The target is a TIGR04255 family protein from Planctomycetia, possibly a single domain of it: MPTLQREPEQQVFSVVILGNFNPKIFHPLWYAQNELIAGQEIDEADDVLSSSEVSMFNWHGIHFQIEQHRFGLTTKDAARVPQLRDLAIGSFSLLEHTPLSAIGFNLESRFQLPSRDAWNSVGDRLAPKDQWQSILEDPGMLSVAMLGKRKDCSADRISIRVAPASGLENGVVVSINQHYNIETEQRISIADRNNEVMRALKDDWKSFRNYAESTAVSLACDGIEQAGTGS

The starting design is an 84-residue minibinder: MSEEDKKYRYIAGIYRSAYPRGQNPDAISALVDIEPIDTKKELDEYLEEVELEDNEEVRAFRIPKEEHPYAVKVFRRAVEWWEN

The two are predicted to dock like this:
């Protein structure tokens, strides 16, 4: 029987950078030659897909997928999260003339709640039913998505979605995206755009992780821990 | 085997965001699944039949077989990563 641990069953972190890319560049050999991954592990990456439209490989629990307009690094392993940042920094420090247009930090957290009542309480808190009960019989939250800003962060927007999680009993999924517009009227030069991507990765990645983990727990789990307060 | 199928294989990727589908076409989305696909007909059927949540979209990539004679093996490893 699951109990509320205030920890997700699964987390997926990603860094996504939009721009104009040649996917074939992003090969394990290129990463090893430039000392971004260990050279002795390159033989494990010999099954690499490398093409003009997409390149992909897996290395140490990190999935690399580079498309003509999208660079993505993904991990399910919390221990590898600092490496996403470091690999992104390394890649675009080497490719300083590559046109970059946006960067996003993503965290998706899946929680299994201890009861159906707990699960229902998330929807009742995030999408109160008073107004809906005169309109719908047995109303229920499909999802809530909110757009806003963090107050101590220069990111252009934060997007948060909360929804039932398929595949988990009493499951809730929280998806958090921190987005930066990089190509703007005020940021025209390739160098200025790349500098802002590097700044975001260097300055904001760790605070994003802390914010996103804390926020996901709060959205999925708060109110459940207050069940005893009704005494 | 059609001439297309002699030359190409395909990968479909599923991408998920905090936005409902179509509200931000340039949105920063997380890749959450991949599916290797051997023929154009199978790709068309997959795209017709794939079930997407309201915050998901699908994109497909065409892979020349001449460039990647080992693509099936690589696809299986990538898919296994996502399944685990």
């Amino acid at each position: 029987m699951p109990t509320l641990q205030r920890e997700p069953e699964q987390q997926v972190f990603s860094v996504v950078i939009l721009g104009n890319f040649n996917p074939k560049i992003f090969h394990p050999l290129w990463y090893a030659q430039n000392e971004l991954i260990a050279g002795q592990e390159i033989d494990e990456a010999d099954d690499v897909l490398s093409s003009s439209e997409v390149s992909m490989f897996n290395w140490h629990g990190i999935h690399f997928q580079i498309e003509q307009h999208r660079f993505g690094l993904t991990t399910k392993d919390a221990a590898r999260v600092p490496q996403l940042r470091d690999l992104a920094i390394g890649s675009f420090s080497l490719l300083e003339h590559t046109p970059l247009s946006a960067i996003g930090f993503n965290l998706e957290s899946r929680f299994q709640l201890p009861s159906r009542d707990a699960w229902n309480s998330v929807g009742d808190r995030l999408a109160p039913k008073d107004q809906w009960q005169s309109i719908l019989e047995d109303p229920g939250m499909l999802s809530v998505a909110m757009l806003g800003k963090r107050k101590d962060c220069s990111a252009d927007r934060i997007s948060i979605r909360v929804a039932p999680a398929s595949g988990l009993e009493n499951g809730v999924v929280v998806s958090i995206n921190q987005h930066y517009n990089i190509e703007t009227e005020q940021r025209i030069s390739i160098a200025d755009r790349n500098n802002e991507v590097m700044r975001a990765l260097k300055d904001d990645w760790k605070s994003f992780r802390n914010y996103a983990e804390s926020t996901a727990v709060s959205l999925a789990c708060d109110g459940i821990e207050q069940a005893g307060t009704g005494s | 085997m059609s001439e297309e199928d002699k030359k190409y294989r395909y990968i479909a990727g599923i991408y998920r965001s905090a936005y409902p589908r179509g509200q931000n076409p340039d949105a920063i989305s997380a890749l959450v699944d991949i599916e290797p696909i051997d023929t154009k007909k199978e790709l068309d059927e997959y795209l017709e039949e794939v079930e997407l949540e309201d915050n998901e979209e699908v994109r497909a990539f065409r892979i020349p077989k001449e460039e990647h004679p080992y693509a099936v093996k690589v696809f299986r490893r990538a898919v296994e990563w996502w399944e685990n």

The site is a face of the target's strands together with its loop around Asp47 to Val54. It offers hydrophobic side chains (target Val16, Leu49, Met56), polar ones (target Gln65, Ser159, Asn177) and charges (target Asp47, Glu67, Arg161). The binder meets it with three strands, connecting loops and its third helix. All structures and effects on binding here come from computation, not experiment. Residues are the binder's unless I mark them as the target's.

## Position 53

The glutamate 53 to glutamine mutant is predicted to bind the target better. This loop residue only grazes target Arg161 and Ser166 before, and Arg161 after, so its own contacts don't explain the gain. Elsewhere, Ala30 now packs against target Asn106 and Ile34 against target His63, which suggests a subtle reseating. Gln53 is carried forward.

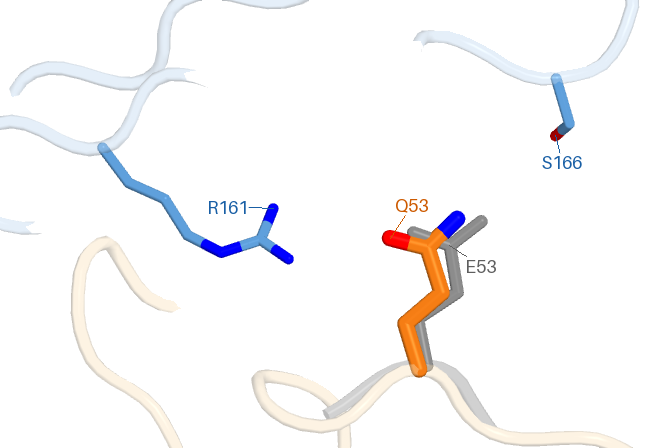
Glutamate 53 to glutamine near target Arg161 and Ser166, with the old side chain gray, the new one orange and target residues blue. Here and below, any dashes link polar atoms that lie close in one sampled model; the description keeps to bonds found in a majority of the models.

## Position 61

The way I see it, phenylalanine 61 to tyrosine is a large predicted loss for binding. Phe61, on the third strand, rests against target Val54 and Glu67, and with tyrosine there the model finds no reliable pose. The added hydroxyl may be hard to accommodate in this arrangement of the interface. Phe61 stays.

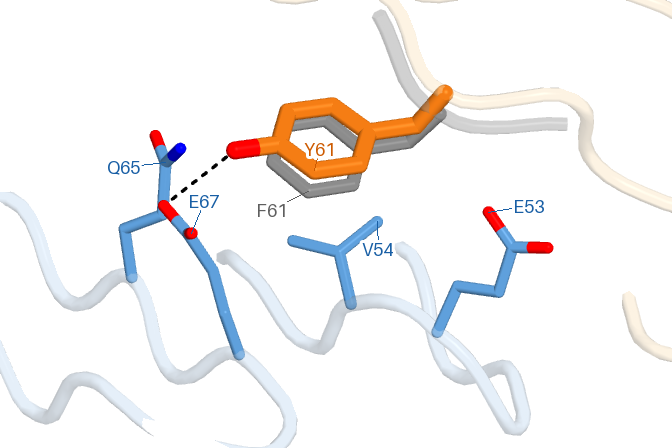
Phenylalanine 61 to tyrosine, with target Glu53, Val54, Gln65 and Glu67.

## Position 78

So here's the deal with alanine 78 to lysine: it is expected to bind far worse. Ala78, on the third helix, just brushes target Met56 and Asn58, and the mutant cannot be placed with confidence. A long, charged side chain probably lacks room where a methyl group sat, so we keep alanine.

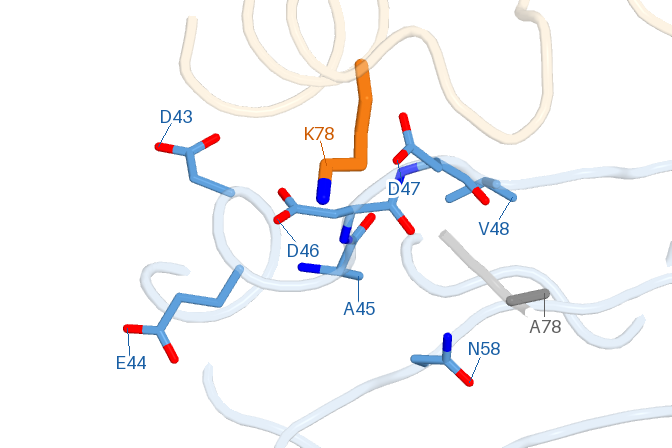
Alanine 78 to lysine, laid onto the earlier design's pose, with target Asp43 to Val48 and Asn58.

## Position 77

In the model, the arginine 77 to threonine form performs worse than the best design so far. Arg77 reaches from the third helix to make salt bridges with target Asp46 and Asp47, whereas the short, neutral threonine holds no lasting contact. Phe75 also loses target Leu49, and Trp81 loses target Asn58 and His63. I infer that the charge pairing helps seat the whole helix. Arg77 is retained.

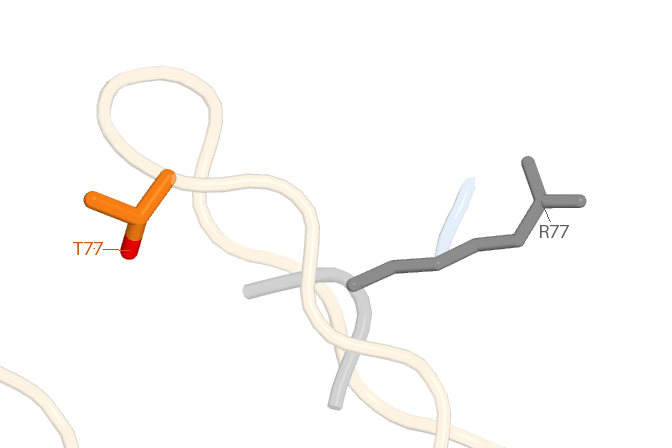
Arginine 77 to threonine, with the old binder laid onto the new pose and no target residue close enough to draw.

## Positions 27, 63 and 68

Together, alanine 27 to valine, isoleucine 63 to phenylalanine and histidine 68 to glutamate are predicted to leave a far poorer binder. Ala27, in a loop, hardly reaches target Arg157. Ile63 on the third strand and His68 on the third helix both pack against target Leu49, and His68 also hydrogen-bonds to the backbone of target Ser50. No convincing pose survives. Disturbed packing around target Leu49 is plausible, but I can't single out one substitution, and none is kept.

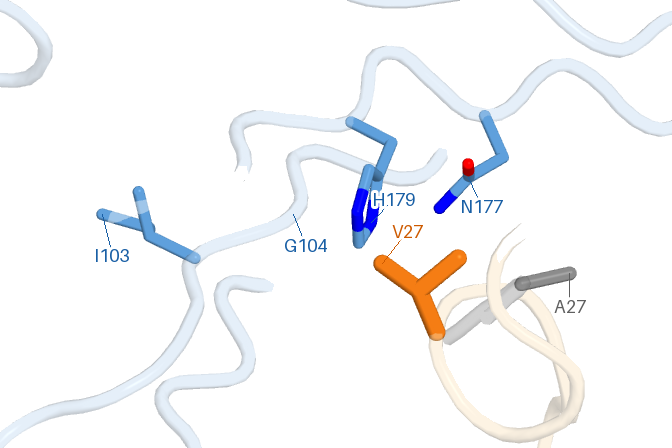
Alanine 27 to valine, laid onto the earlier design's pose, with target Ile103, Gly104, Asn177 and His179.

## Position 29

The serine 29 to tryptophan mutant is computed to bind worse. Either residue makes the same backbone hydrogen bond from this loop to target Arg70, so the indole adds no contact. Meanwhile, Arg16 loses its packing against target Glu108, and Ala18 against target Ile160. The bulk may nudge neighbouring segments out of place. Serine remains.

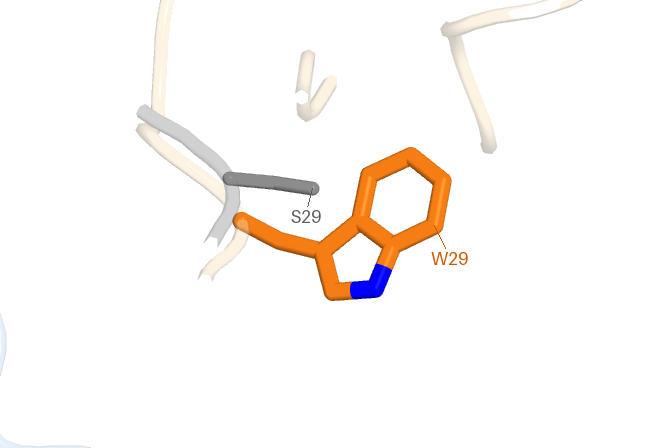
Serine 29 to tryptophan, with no target residue close enough to draw.

## Position 55

I read asparagine 55 to glutamate as a predicted loss for binding. Glutamate preserves this loop residue's packing against target Arg161 and adds a salt bridge to it, but neighbouring Asp54 loses its own bridge to that arginine. The two carboxylates seem to compete for one partner. Arg16 and Ile34 also come away from target Glu108 and His63, respectively. We stay with Asn55.

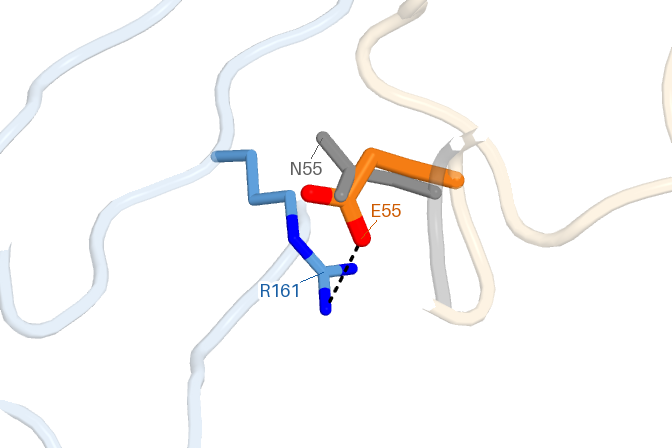
Asparagine 55 to glutamate beside target Arg161.

## Position 67

Here's the deal with glutamate 67 to arginine: predicted binding is far worse. The binder's Glu67, on the third helix, forms a salt bridge with target Lys24, and the mutant has no dependable pose. Reversing the charge likely turns attraction into repulsion, so the glutamate stays.

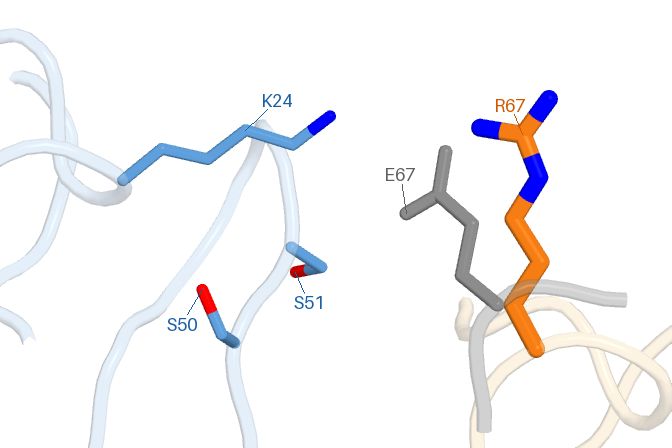
Glutamate 67 to arginine, with target Lys24, Ser50 and Ser51.

## Positions 11, 19 and 63

The form combining isoleucine 11 to threonine, tyrosine 19 to methionine and isoleucine 63 to glycine performs far worse in the model than the best design so far. Ile11, on the first strand, packs against target Leu49 and Met56, and Ile63 shares target Leu49. Tyr19, in a loop, lies against target Leu147 and Ser159, hydrogen-bonding to the serine. The mutant yields no trustworthy pose. It strips hydrophobic surface and an aromatic ring at once, so the cause can't be separated, and all three are dropped.

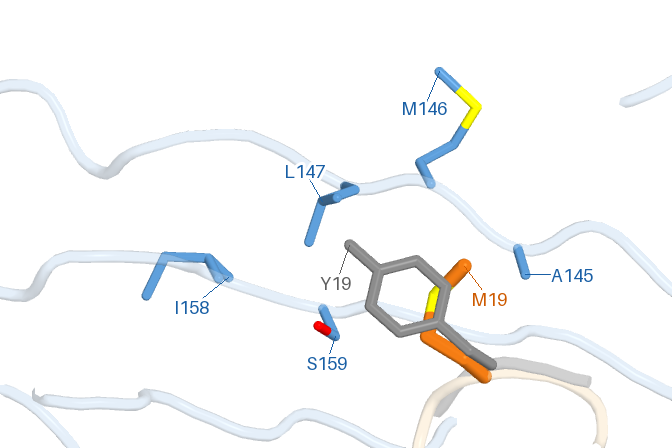
Tyrosine 19 to methionine, with target Ala145, Met146, Leu147, Ile158 and Ser159.

## Positions 11 and 68

Isoleucine 11 to tryptophan with histidine 68 to lysine is predicted to make a much poorer binder. Both original residues touch target Leu49, and again the complex cannot be confidently modelled. Tryptophan may crowd that patch, or lysine may fail to replace the histidine's packing and hydrogen bond. Neither is carried forward.

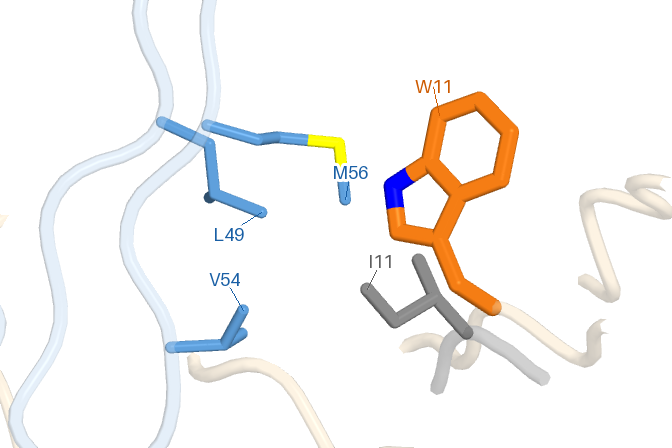
Isoleucine 11 to tryptophan, laid onto the earlier design's pose, with target Leu49, Val54 and Met56.

## Positions 19, 26 and 30

The mutant with tyrosine 19 to histidine, aspartate 26 to serine and alanine 30 to phenylalanine is predicted to bind far better. The pose shifts. Asp26, in a loop, made only a backbone hydrogen bond with target His179. Ser26 packs against target Val16, makes backbone hydrogen bonds with target Asn106 and Asn177, and adds further hydrogen bonds to target Asn177 and His179. A small, neutral hydroxyl plausibly settles into this polar surface more easily than a carboxylate.

On the second strand, Phe30 lies against target Glu108, where alanine touched target Asn106. His19 still packs against target Ser159 but loses the hydrogen bond and target Leu147. Ala18, Gln23 and Asn24 gain hydrogen bonds to target Arg161, Arg157 and Ser159, respectively, while Ile11 leaves target Met56 and Tyr15 leaves target Glu67. The credit belongs to the three substitutions jointly, and all go forward.

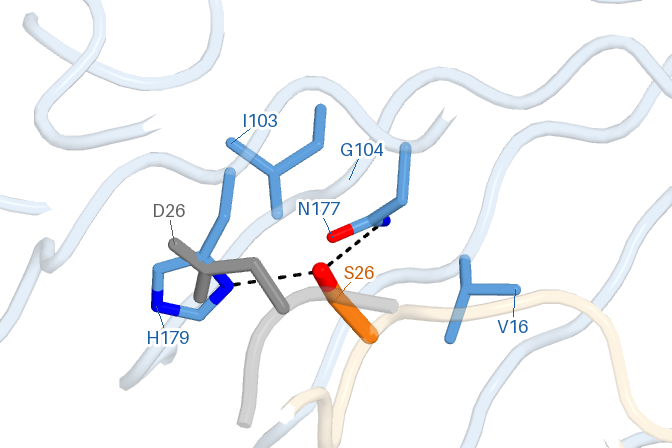
Aspartate 26 to serine, with the old binder laid onto the new pose, beside target Val16, Ile103, Gly104, Asn177 and His179.

## Positions 19 and 47

As I see it, histidine 19 to tyrosine with leucine 47 to lysine is a predicted gain. The restored tyrosine reaches further than histidine, hydrogen-bonding to the backbone of target Ser159 and Ser175 and packing against target Ser159 and Asn177. Position 47, on the second helix, has no persistent target contact with either side chain. On the third helix, His68 releases target Leu49 and Ser50, while Tyr70 engages target Val48 and Ala71 meets target Leu49. Tyrosine is the likelier contributor, though it isn't tested alone. Both are kept.

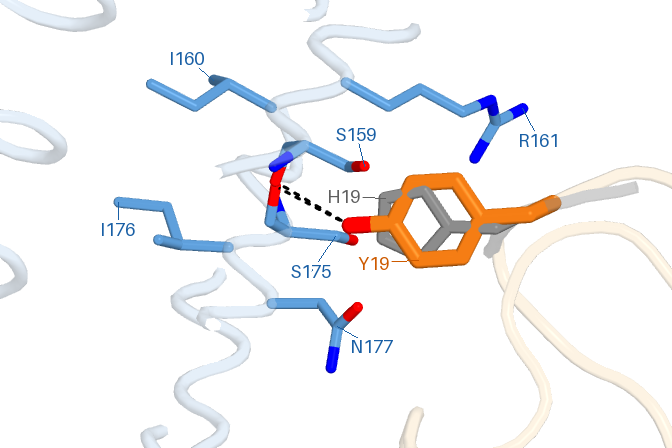
Histidine 19 to tyrosine, with target Ser159 to Arg161 and Ser175 to Asn177.

## Position 62

So here's the deal with arginine 62 to proline: it is expected to bind about the same. This third-strand position still packs against target Glu53 but loses its backbone hydrogen bond there, consistent with proline having no amide hydrogen. Ala78 gains packing against target Met56. Either that compensates or the bond matters little. The best design so far keeps Arg62.

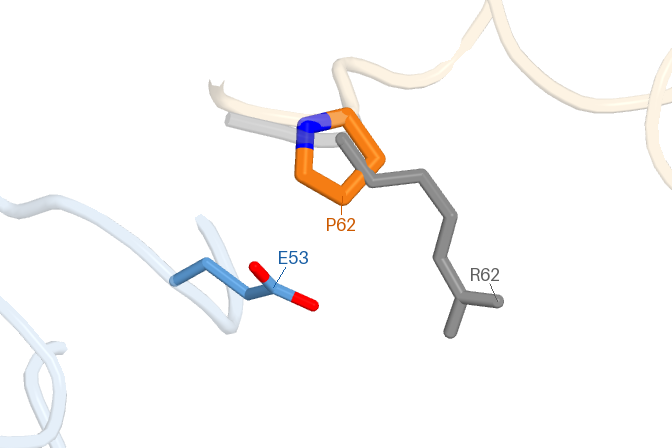
Arginine 62 to proline beside target Glu53.

## Positions 15, 27 and 71

With tyrosine 15 to phenylalanine, alanine 27 to valine and alanine 71 to proline, the modelled binder performs worse than the best design so far. Phe15, on the first strand, lacks the hydroxyl to hydrogen-bond with target Gln65. Val27 retains alanine's backbone bond to target Arg70 and its packing against target Asn177.

Pro71 scarcely reaches target Leu49, which alanine packed against, and may distort the third helix. Tyr70 loses target Val48 and Phe75 loses target Val54, although His68 and Val74 pick up target Leu49 and Arg77 bridges to target Asp46. I suspect positions 15 and 71, but cannot separate them. None of the three is kept.

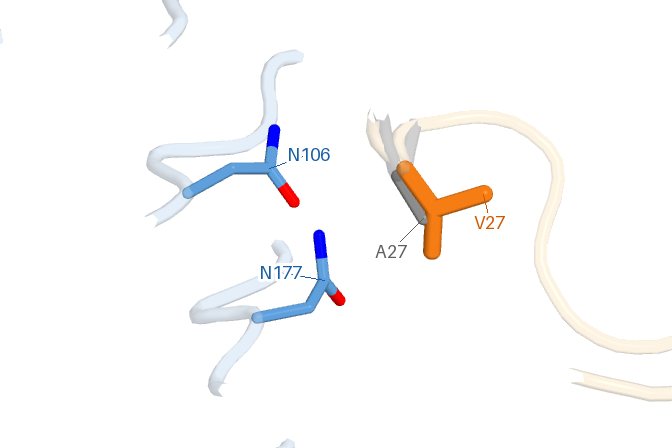
Alanine 27 to valine, with target Asn106 and Asn177.

## Positions 27 and 61

Alanine 27 to glutamate with phenylalanine 61 to tyrosine is predicted to leave binding about unchanged. Glu27 keeps alanine's contacts. Tyr61 gives up packing against target Glu53 but hydrogen-bonds to target Gln65 and Glu67. Tyr19 trades its bonds to target Ser159 and Ser175 for one to the backbone of target Ile160, so gains and losses may cancel. Tyrosine 61 was very costly earlier, so its effect seems to depend on the shifted pose or the accompanying substitutions. Neither change is adopted.

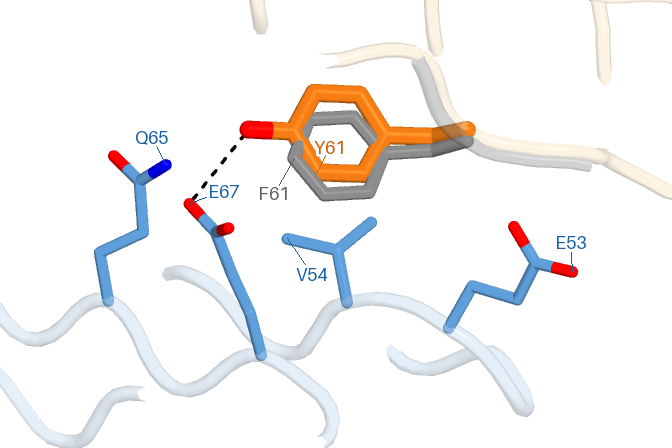
Phenylalanine 61 to tyrosine, with target Glu53, Val54, Gln65 and Glu67.

## What the target wants

The best design overall carries Ser26, Phe30, Lys47 and Gln53, with Tyr19 restored. It has a confidently modelled interface and is predicted to bind far better than the start: MSEEDKKYRYIAGIYRSAYPRGQNPSAISFLVDIEPIDTKKELDEYKEEVELQDNEEVRAFRIPKEEHPYAVKVFRRAVEWWEN

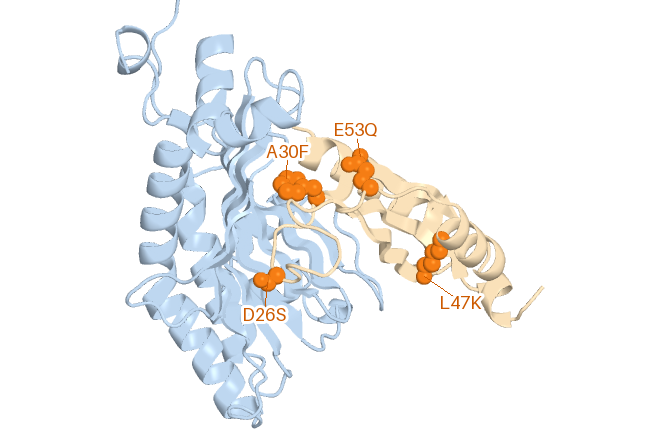
The final complex, with the target pale blue, the binder pale orange and side chains that differ from the start as orange spheres.

The predictions favor a loop that lays hydrogen bonds across the target's strands: tyrosine at 19 reaching target Ser159 and Ser175, and small, polar serine at 26 against target Asn177 and His179. Aromatic Phe30 covers target Glu108, though its benefit is only seen together with Ser26. Tyr15 supplies a hydroxyl to target Gln65, and position 61 suits an aromatic ring over target Val54, most safely phenylalanine.

Along the third helix, the models favor arginine at 77 for target Asp47, glutamate at 67, and alanines at 71 and 78. Phe75 covers target Leu49, Val54 and Met56, while Trp81 and Trp82 rest against target His63 and Thr74, though none of these three is varied.

The predictions argue against lysine at 78, charge reversal at 67, tryptophan at 29 and a second carboxylate beside Asp54. They also urge caution at 11, 63 and 68, near target Leu49, where every combination tried loses a reliable pose.